Ranking variants of a minibinder against an Enterococcus ABM domain protein

The target was an ABM domain-containing protein from Enterococcus.

Target sequence: MIIQTVAFIIKKEGKEMFEAKTSKDVTSMLGFSGCLSSECWFTEDKDSCEFMLVSKWENKKDFQNWLKRPEHLQEHRDAHKNKEAKPSVVIEKIRKSYDLSS

Starting binder sequence: DPYDEAEWIDNAVEFIAVLAEDFSKKQLRYQLIVLQKLLVMSKRVEKQAKRMLKNAKKSKKTEKRFLRIAIRQARKLQREIRAVQRRLRRLLQ

The two are predicted to dock like this:
């Protein structure tokens, strides 16, 4: 059993976009095989917003399968073709994985 | 700008890492070439962010804070790229 965290530190102008993005990600995770829980935490200061996706999975492979889902792979292909299409609001992305030992 | 390139590099590295065990040996060799290009790009992003930080006006506190984060992110990407390269080399045996 693992906890997976993904923190996005973003520019203020991206707040509404990331509210929609992270809500979609949480919904997608909750419907996916091996997901035990998913939620998004929010905080902000005067300069930036932080969205923290926290999810619990039966195992690491189930989380990796969620990353391999067709919608996510298609997003990578589309971004690769249209790399000049959208400016990024993301300042930093931090990923961590935790094992549950007890 | 350095944020756009950093995010693009990060997404490309994640894509390779997620699919690493699914690649054929031919694809593994191709992706190692791509990773080397991403490494060079990430070094350029770091240099660009450092230059922008050096040239930023004193009053631009928020911009300078974000540029310091961009430098840290670029260095982290370089480490992640090297780790994925090592993993792909092991898969090639």
């Amino acid at each position: 059993m693992i906890i997976q965290t993904v923190a996005f530190i973003i520019k203020k102008e991206g707040k509404e976009m990331f509210e929609a993005k992270t809500s979609k990600d949480v919904t997608s995770m909750l419907g996916f095989s091996g997901c035990l829980s998913s939620e998004c935490w929010f905080t902000e200061d005067k300069d930036s917003c932080e969205f923290m996706l926290v999810s619990k999975w039966e195992n690491k492979k189930d989380f990796q399968n969620w990353l391999k889902r067709p919608e996510h792979l298609q997003e990578h292909r589309d971004a690769h073709k249209n790399k000049e299409a959208k400016p990024s609001v993301v300042i930093e992305k931090i990923r961590k994985s935790y094992d549950l030992s007890s | 700008d350095p944020y756009d390139e950093a995010e693009w590099i990060d997404n490309a590295v994640e894509f390779i890492a997620v699919l690493a065990e699914d690649f054929s040996k031919k694809q593994l060799r191709y992706q190692l070439i791509v990773l080397q290009k991403l490494l060079v790009m990430s070094k350029r992003v770091e240099k660009q962010a450092k230059r922008m930080l050096k040239n930023a006006k004193k009053s631009k506190k928020t911009e300078k804070r974000f540029l310091r984060i961009a430098i840290r992110q670029a260095r982290k990407l370089q480490r992640e790229i090297r780790a994925v390269q090592r993993r792909l080399r092991r898969l090639l045996q």

All structures and effects on binding described here were computed predictions, not measurements.

Round 1 tested F15V+D22F, and the binder was predicted to be looser than the starting design. In binder helix 1, F15 had rested against target L73 and H76, whereas the smaller valine reached only H76. Binder D22 had formed a salt bridge with target K68, and phenylalanine could touch that lysine but not pair with its charge. Either loss could have been responsible, and the starting design remained the current lead.

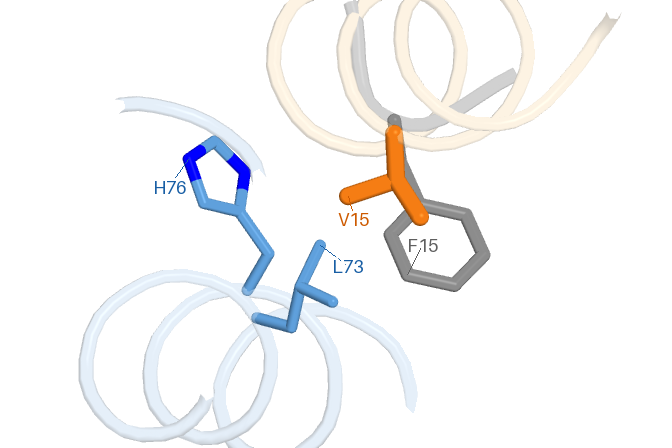
Binder mutation F15V beside target L73 and H76, with the old side chain in gray, the new one in orange and target residues in blue. These views use one predicted model apiece and draw its polar contacts as dashes; a bond that most other predictions lack is treated as absent in the text.

In round 2, the A6I+W8Y variant was expected to gain affinity for the target. Position 6 in binder helix 1 made no steady target contact before or after. Binder W8 had lain against target H80 and K83, while tyrosine only grazed H80. Elsewhere, binder Y3 picked up target I91, and binder F66 let go of target S48. These contacts did not clearly explain the gain. Both mutations were carried forward in the current lead.

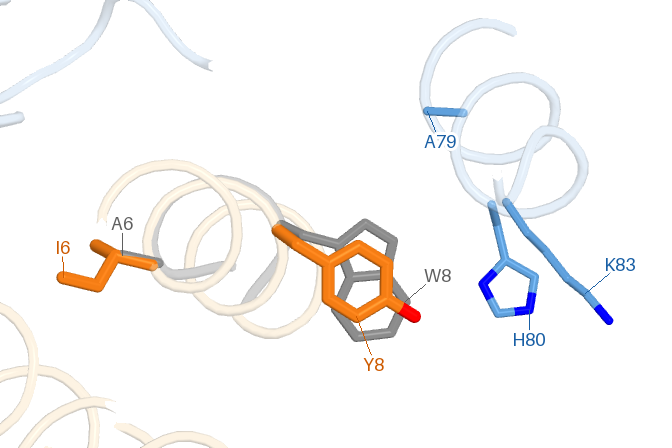
Binder mutations A6I+W8Y, shown with target A79, H80 and K83.

Making I69R in round 3 lowered predicted binding. In binder helix 3, I69 had sat against the target strand residues I91 and E92. Arginine kept the I91 contact and formed a salt bridge with E92, and binder F66 regained target S48. A compact hydrophobic side chain therefore seemed more useful here than a charge pair, perhaps because binder R72 already paired with E92.

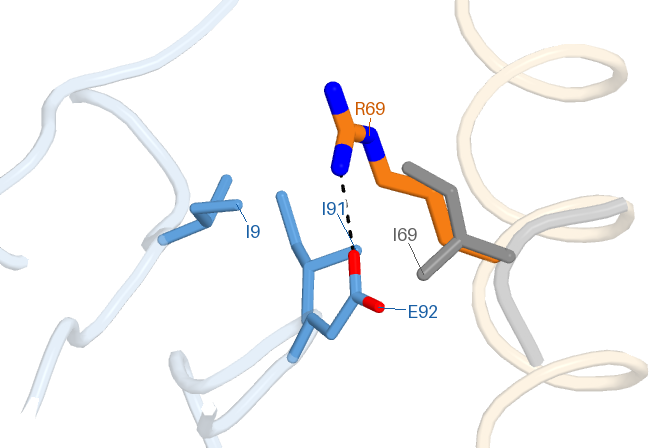
Binder mutation I69R near target I9, I91 and E92.

Round 4 tried E14Q, which left the modelled binder sticking about as tightly as before. Binder E14, in helix 1, had formed salt bridges with target K93 and R95, whereas neutral glutamine merely brushed target L67 and R95. Binder E7 also lost its hydrogen bond to target S88. The bridges apparently added little net benefit in this setting, as is common for charges exposed to water. The current lead kept E14.

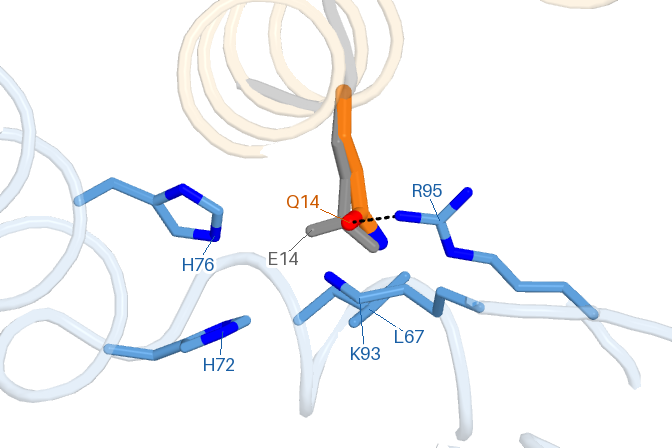
Binder mutation E14Q with target L67, H72, H76, K93 and R95.

For V18D+T62E in round 5, the prediction was a far looser binder than the current lead. Binder V18, in helix 1, had nestled against target L67 and K68, which aspartate hardly touched. In helix 3, binder T62 had hydrogen-bonded to target D47, and glutamate instead placed a negative charge beside that acid. Lost hydrophobic packing and charge repulsion were both plausible causes, and the pair was dropped.

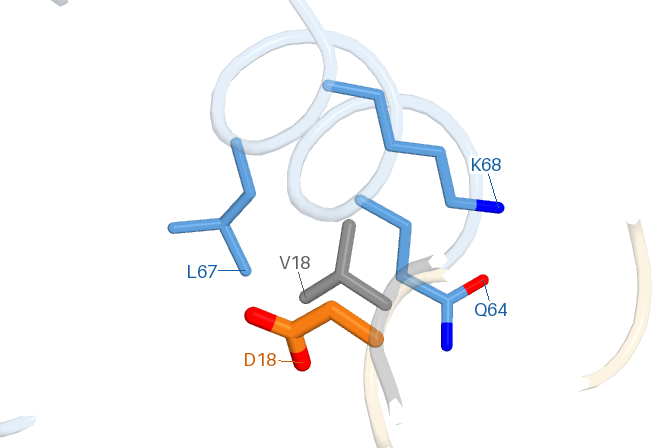
Binder mutation V18D facing target Q64, L67 and K68.

The F66L variant of round 6 was predicted to lose affinity. The ring of binder F66, in helix 3, had spanned target D47 and I91, but leucine reached only I91. Binder T62 also lost its hydrogen bond and packing with D47. This suggested that the large ring helped seat this part of the helix against the target loop, and F66 stayed.

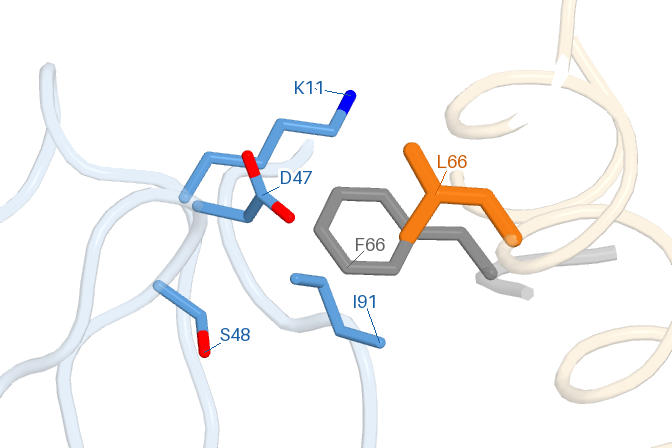
Binder mutation F66L among target K11, D47, S48 and I91.

With D4V+F66M in round 7, computed binding went down. Binder D4, early in helix 1, had touched target P87 and hydrogen-bonded to the backbone of target S88; valine kept only the P87 contact. Methionine at position 66, like leucine, held target I91 but missed D47, and binder Y3 lost I91. The result fitted a preference for phenylalanine at 66, although the share due to D4V was unknown.

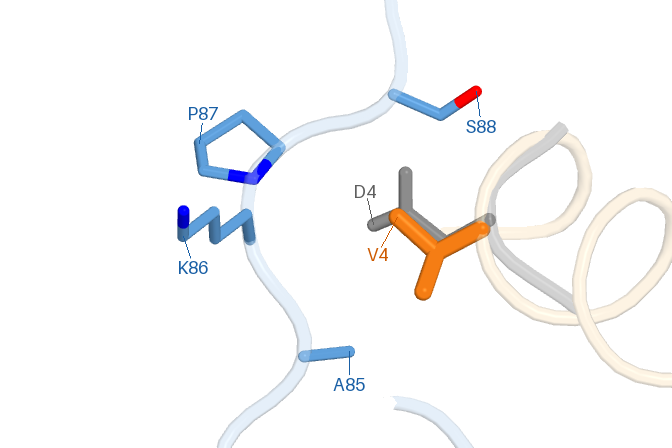
Binder mutation D4V alongside target A85, K86, P87 and S88.

Round 8 introduced K64R, and the binder was expected to hold on much as before. Neither lysine nor arginine at this helix 3 position made steady contact with the target. The swap preserved the positive charge and apparently left the interface alone, so the current lead was unchanged.

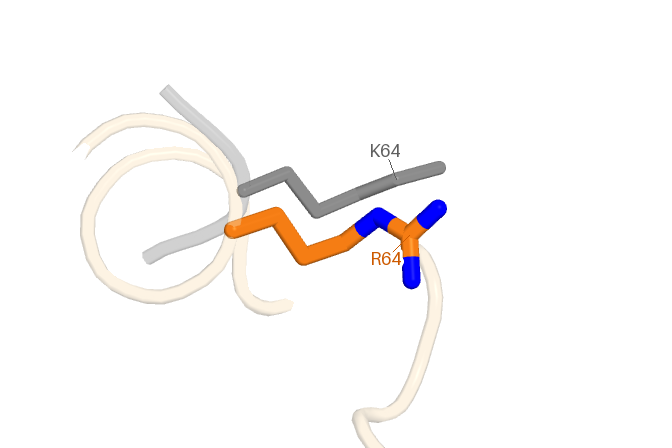
Binder mutation K64R, with no target residue close enough to be drawn.

Round 9 tested M41R+Q73M, giving a binder predicted to be tighter than the current lead. Binder M41, in helix 2, had made no lasting target contact, whereas the long arginine donated a hydrogen bond to the backbone of target K83. In helix 3, methionine at 73 leaned on target E92, as glutamine had.

Elsewhere, binder D1 gained a salt bridge with target K11, binder D4 met target K86, and binder Y8 formed a backbone hydrogen bond with target H80, though binder E7 lost its bond to target S88. A firmer hold on the target's K83 loop was a reasonable explanation, but neither mutation was tested alone. Both joined A6I+W8Y in the current lead.

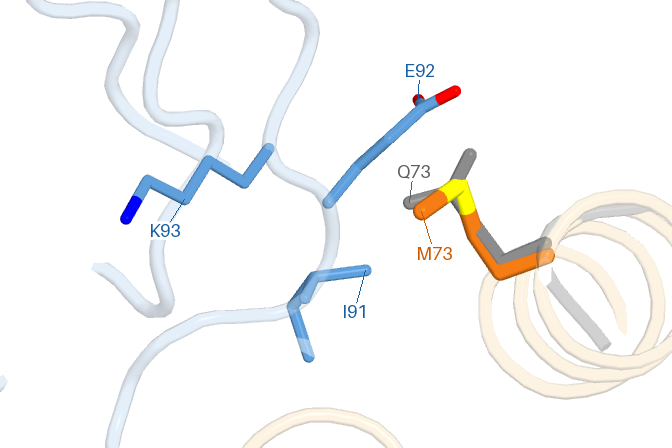
Binder mutation Q73M next to target I91, E92 and K93.

In round 10, the A12V variant lost predicted affinity. Binder A12, in helix 1, had only skimmed target H80. Valine pressed against that histidine, but binder Y8 lost both its packing and its backbone hydrogen bond there. The branched side chain probably crowded a more useful neighbouring interaction, and alanine was retained.

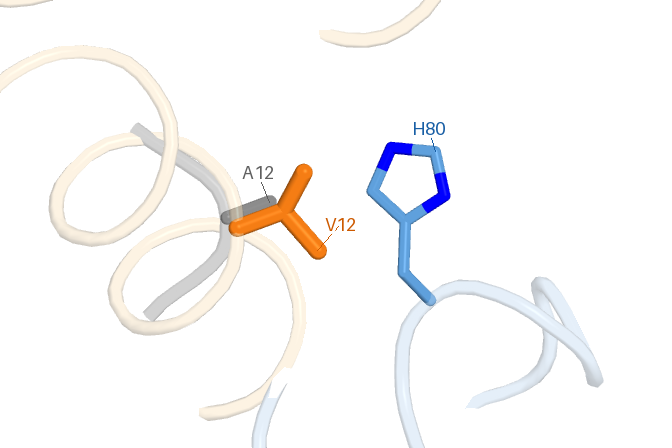
Binder mutation A12V beside target H80.

When A12G+F66V was made in round 11, modelled binding fell sharply. Glycine at 12 replaced a light touch on target H80 with a backbone hydrogen bond. Binder F66, which in this lead contacted target D47, S48 and I91, gave way to a valine that reached only I91. Among other shifts, binder Y3 lost target I91 and binder L19 lost target K68. Removing the ring again looked costly, and glycine may also have destabilized helix 1.

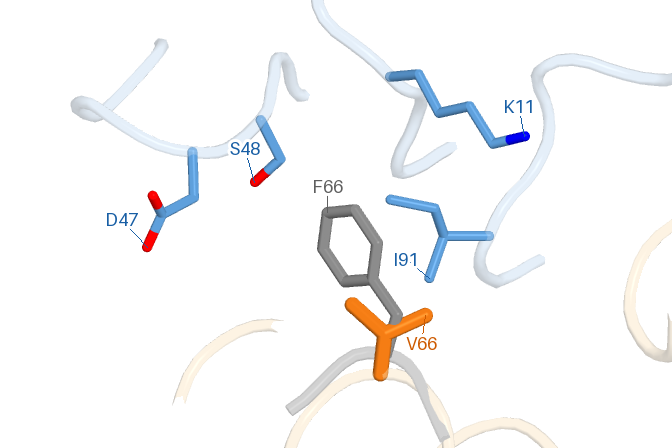
Binder mutation F66V with target K11, D47, S48 and I91.

Round 12 combined E14Q+K76R, which made the binder stick less tightly in the prediction. Glutamine at 14 gave up the salt bridges to target K93 and R95, though it still lay against R95. In helix 3, arginine at 76 traded a faint contact with target K93 for a salt bridge to target E92. Binder Y8 lost its backbone bond with target H80, and binder L19 lost target K68. E14Q alone had been neutral, which cast suspicion on K76R, but that test had used an earlier lead.

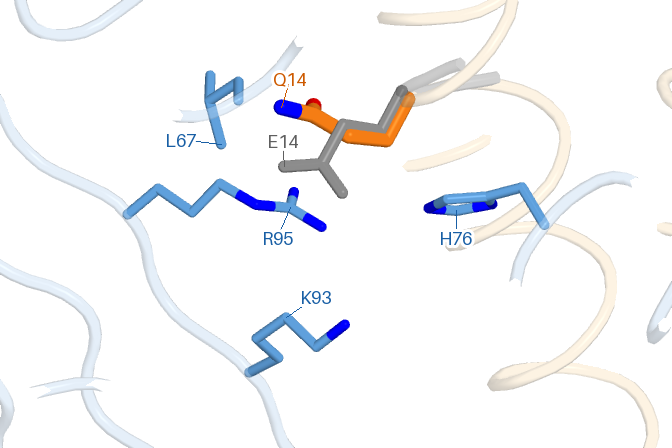
Binder mutation E14Q near target L67, H76, K93 and R95.

For R65M+K76W in round 13, the computed outcome was a much looser binder than the current lead. Binder R65, in helix 3, had formed salt bridges with target D45 and D47, while uncharged methionine simply rested on D47. Tryptophan at 76 scarcely reached target R95. The binder also lost F66's contact with target D47, D1's bridge to target K11 and Y8's backbone bond with target H80. Removing a positive charge from an acidic patch probably hurt, though the bulky tryptophan could have contributed.

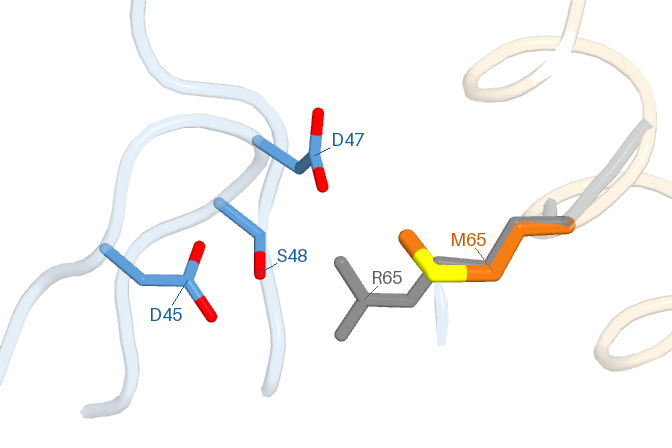
Binder mutation R65M facing target D45, D47 and S48.

The D22W+K61D variant of round 14 was expected to lose a great deal of affinity. Binder D22 had paired with target K68, while binder K61, in helix 3, had no steady partner. The variant could not be placed reliably on the target, so no new contacts were available to explain the result. Tryptophan could not have preserved the salt bridge, but the roles of the two mutations remained unresolved.

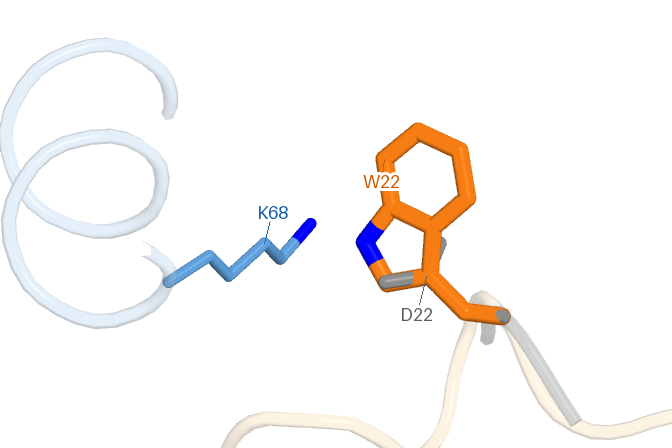
Binder mutation D22W, shown with target K68.

Making Y8L in round 15 reduced predicted binding. In the current lead, binder Y8 lay across target H80, K83, E84 and A85 and made a backbone hydrogen bond with H80. Leucine managed only a glancing contact with target A79. Binder D1, D4 and E7 also lost contacts with target K11, K86 and S88, respectively. A broad aromatic side chain appeared to help anchor this whole end of helix 1.

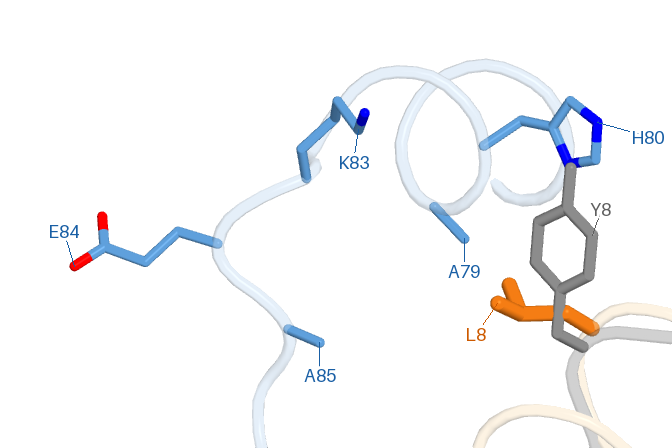
Binder mutation Y8L among target A79, H80, K83, E84 and A85.

Round 16 tried E7Y+D10K, and the modelled binder stuck far less tightly. In helix 1, tyrosine at 7 kept the contacts with target S88 and V90 and added K93. Lysine at 10 lost the aspartate's salt bridge to target R95 and lay against target K93. Binder E14 also lost its bridge to R95, and binder Y8 its backbone bond with target H80. A positive charge likely suited this basic patch poorly, although its effect could not be separated from the tyrosine's.

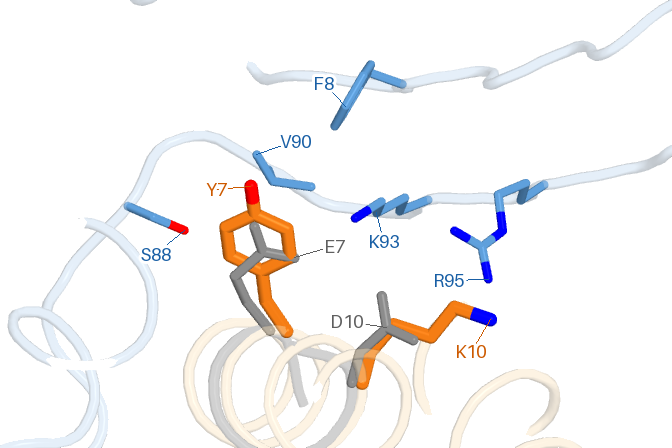
Binder mutations E7Y+D10K with target F8, S88, V90, K93 and R95.

Round 17 tested D4G, and the binder was predicted to be tighter than the current lead. Binder D4 had contacted target K86 and P87 and bonded to the S88 backbone, whereas glycine only brushed that loop. Binder D1 took over the P87 contact and the S88 bond, giving up target K11. Binder E7 regained its hydrogen bond to S88 but left target V90, and binder E14 lost its bridge to target K93. Removing the side chain may have let neighbouring residues fit the loop better. D4G was kept.

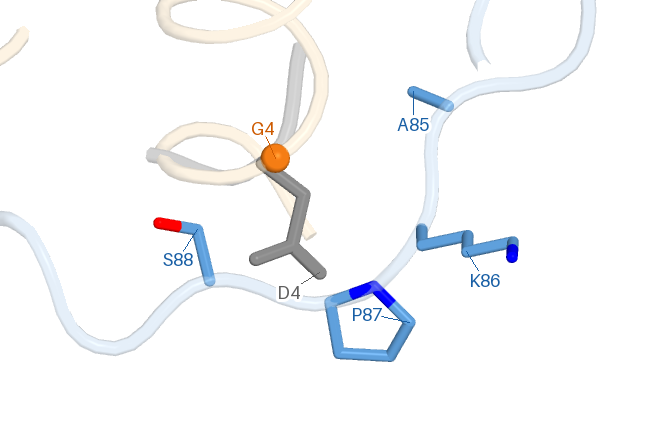
Binder mutation D4G alongside target A85, K86, P87 and S88.

The best design overall carried D4G+A6I+W8Y+M41R+Q73M. It was predicted to bind far better than the starting design, and its interface was modelled with confidence.

Final binder sequence: DPYGEIEYIDNAVEFIAVLAEDFSKKQLRYQLIVLQKLLVRSKRVEKQAKRMLKNAKKSKKTEKRFLRIAIRMARKLQREIRAVQRRLRRLLQ

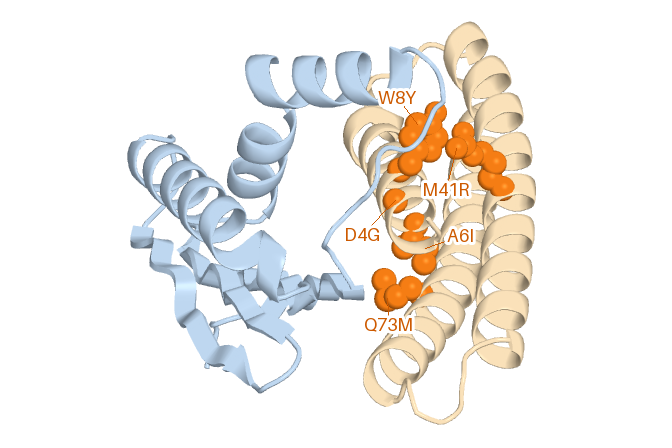
The whole final complex, with the target in pale blue, the binder in pale orange and side chains that differ from the start as orange spheres.

Taken together, the predictions favored a binder that gripped this target mainly through helices 1 and 3. On helix 1, they preferred an aromatic Y8 against target H80 and the following loop, glycine at position 4 and alanine at 12. The best design also kept hydrophobic F15, V18 and L19 against the helical surface formed by target L67, K68, L73 and H76. On helix 3, they favored the ring of F66 across target D47 and I91, and hydrophobic I69 over target I91 and E92. Binder R41, reaching the target K83 backbone, and binder M73 were favored as a pair.

Around this packing, the favored designs matched the target's charges: binder D10 and E14 faced target K93 and R95, binder D22 faced target K68, binder R65 and neutral T62 faced target D47, and binder R72 faced target E92. Much of that evidence came from paired mutations, R72 was never varied, and E14 tolerated glutamine when changed alone. The clearest things to avoid were leucine in place of the rings at binder positions 8 and 66, extra bulk at 12 and arginine at 69. With less certainty, the predictions also argued against acids at 18 or 62, a positive charge at 10, larger residues at 76, and removing the charges at 22 or 65.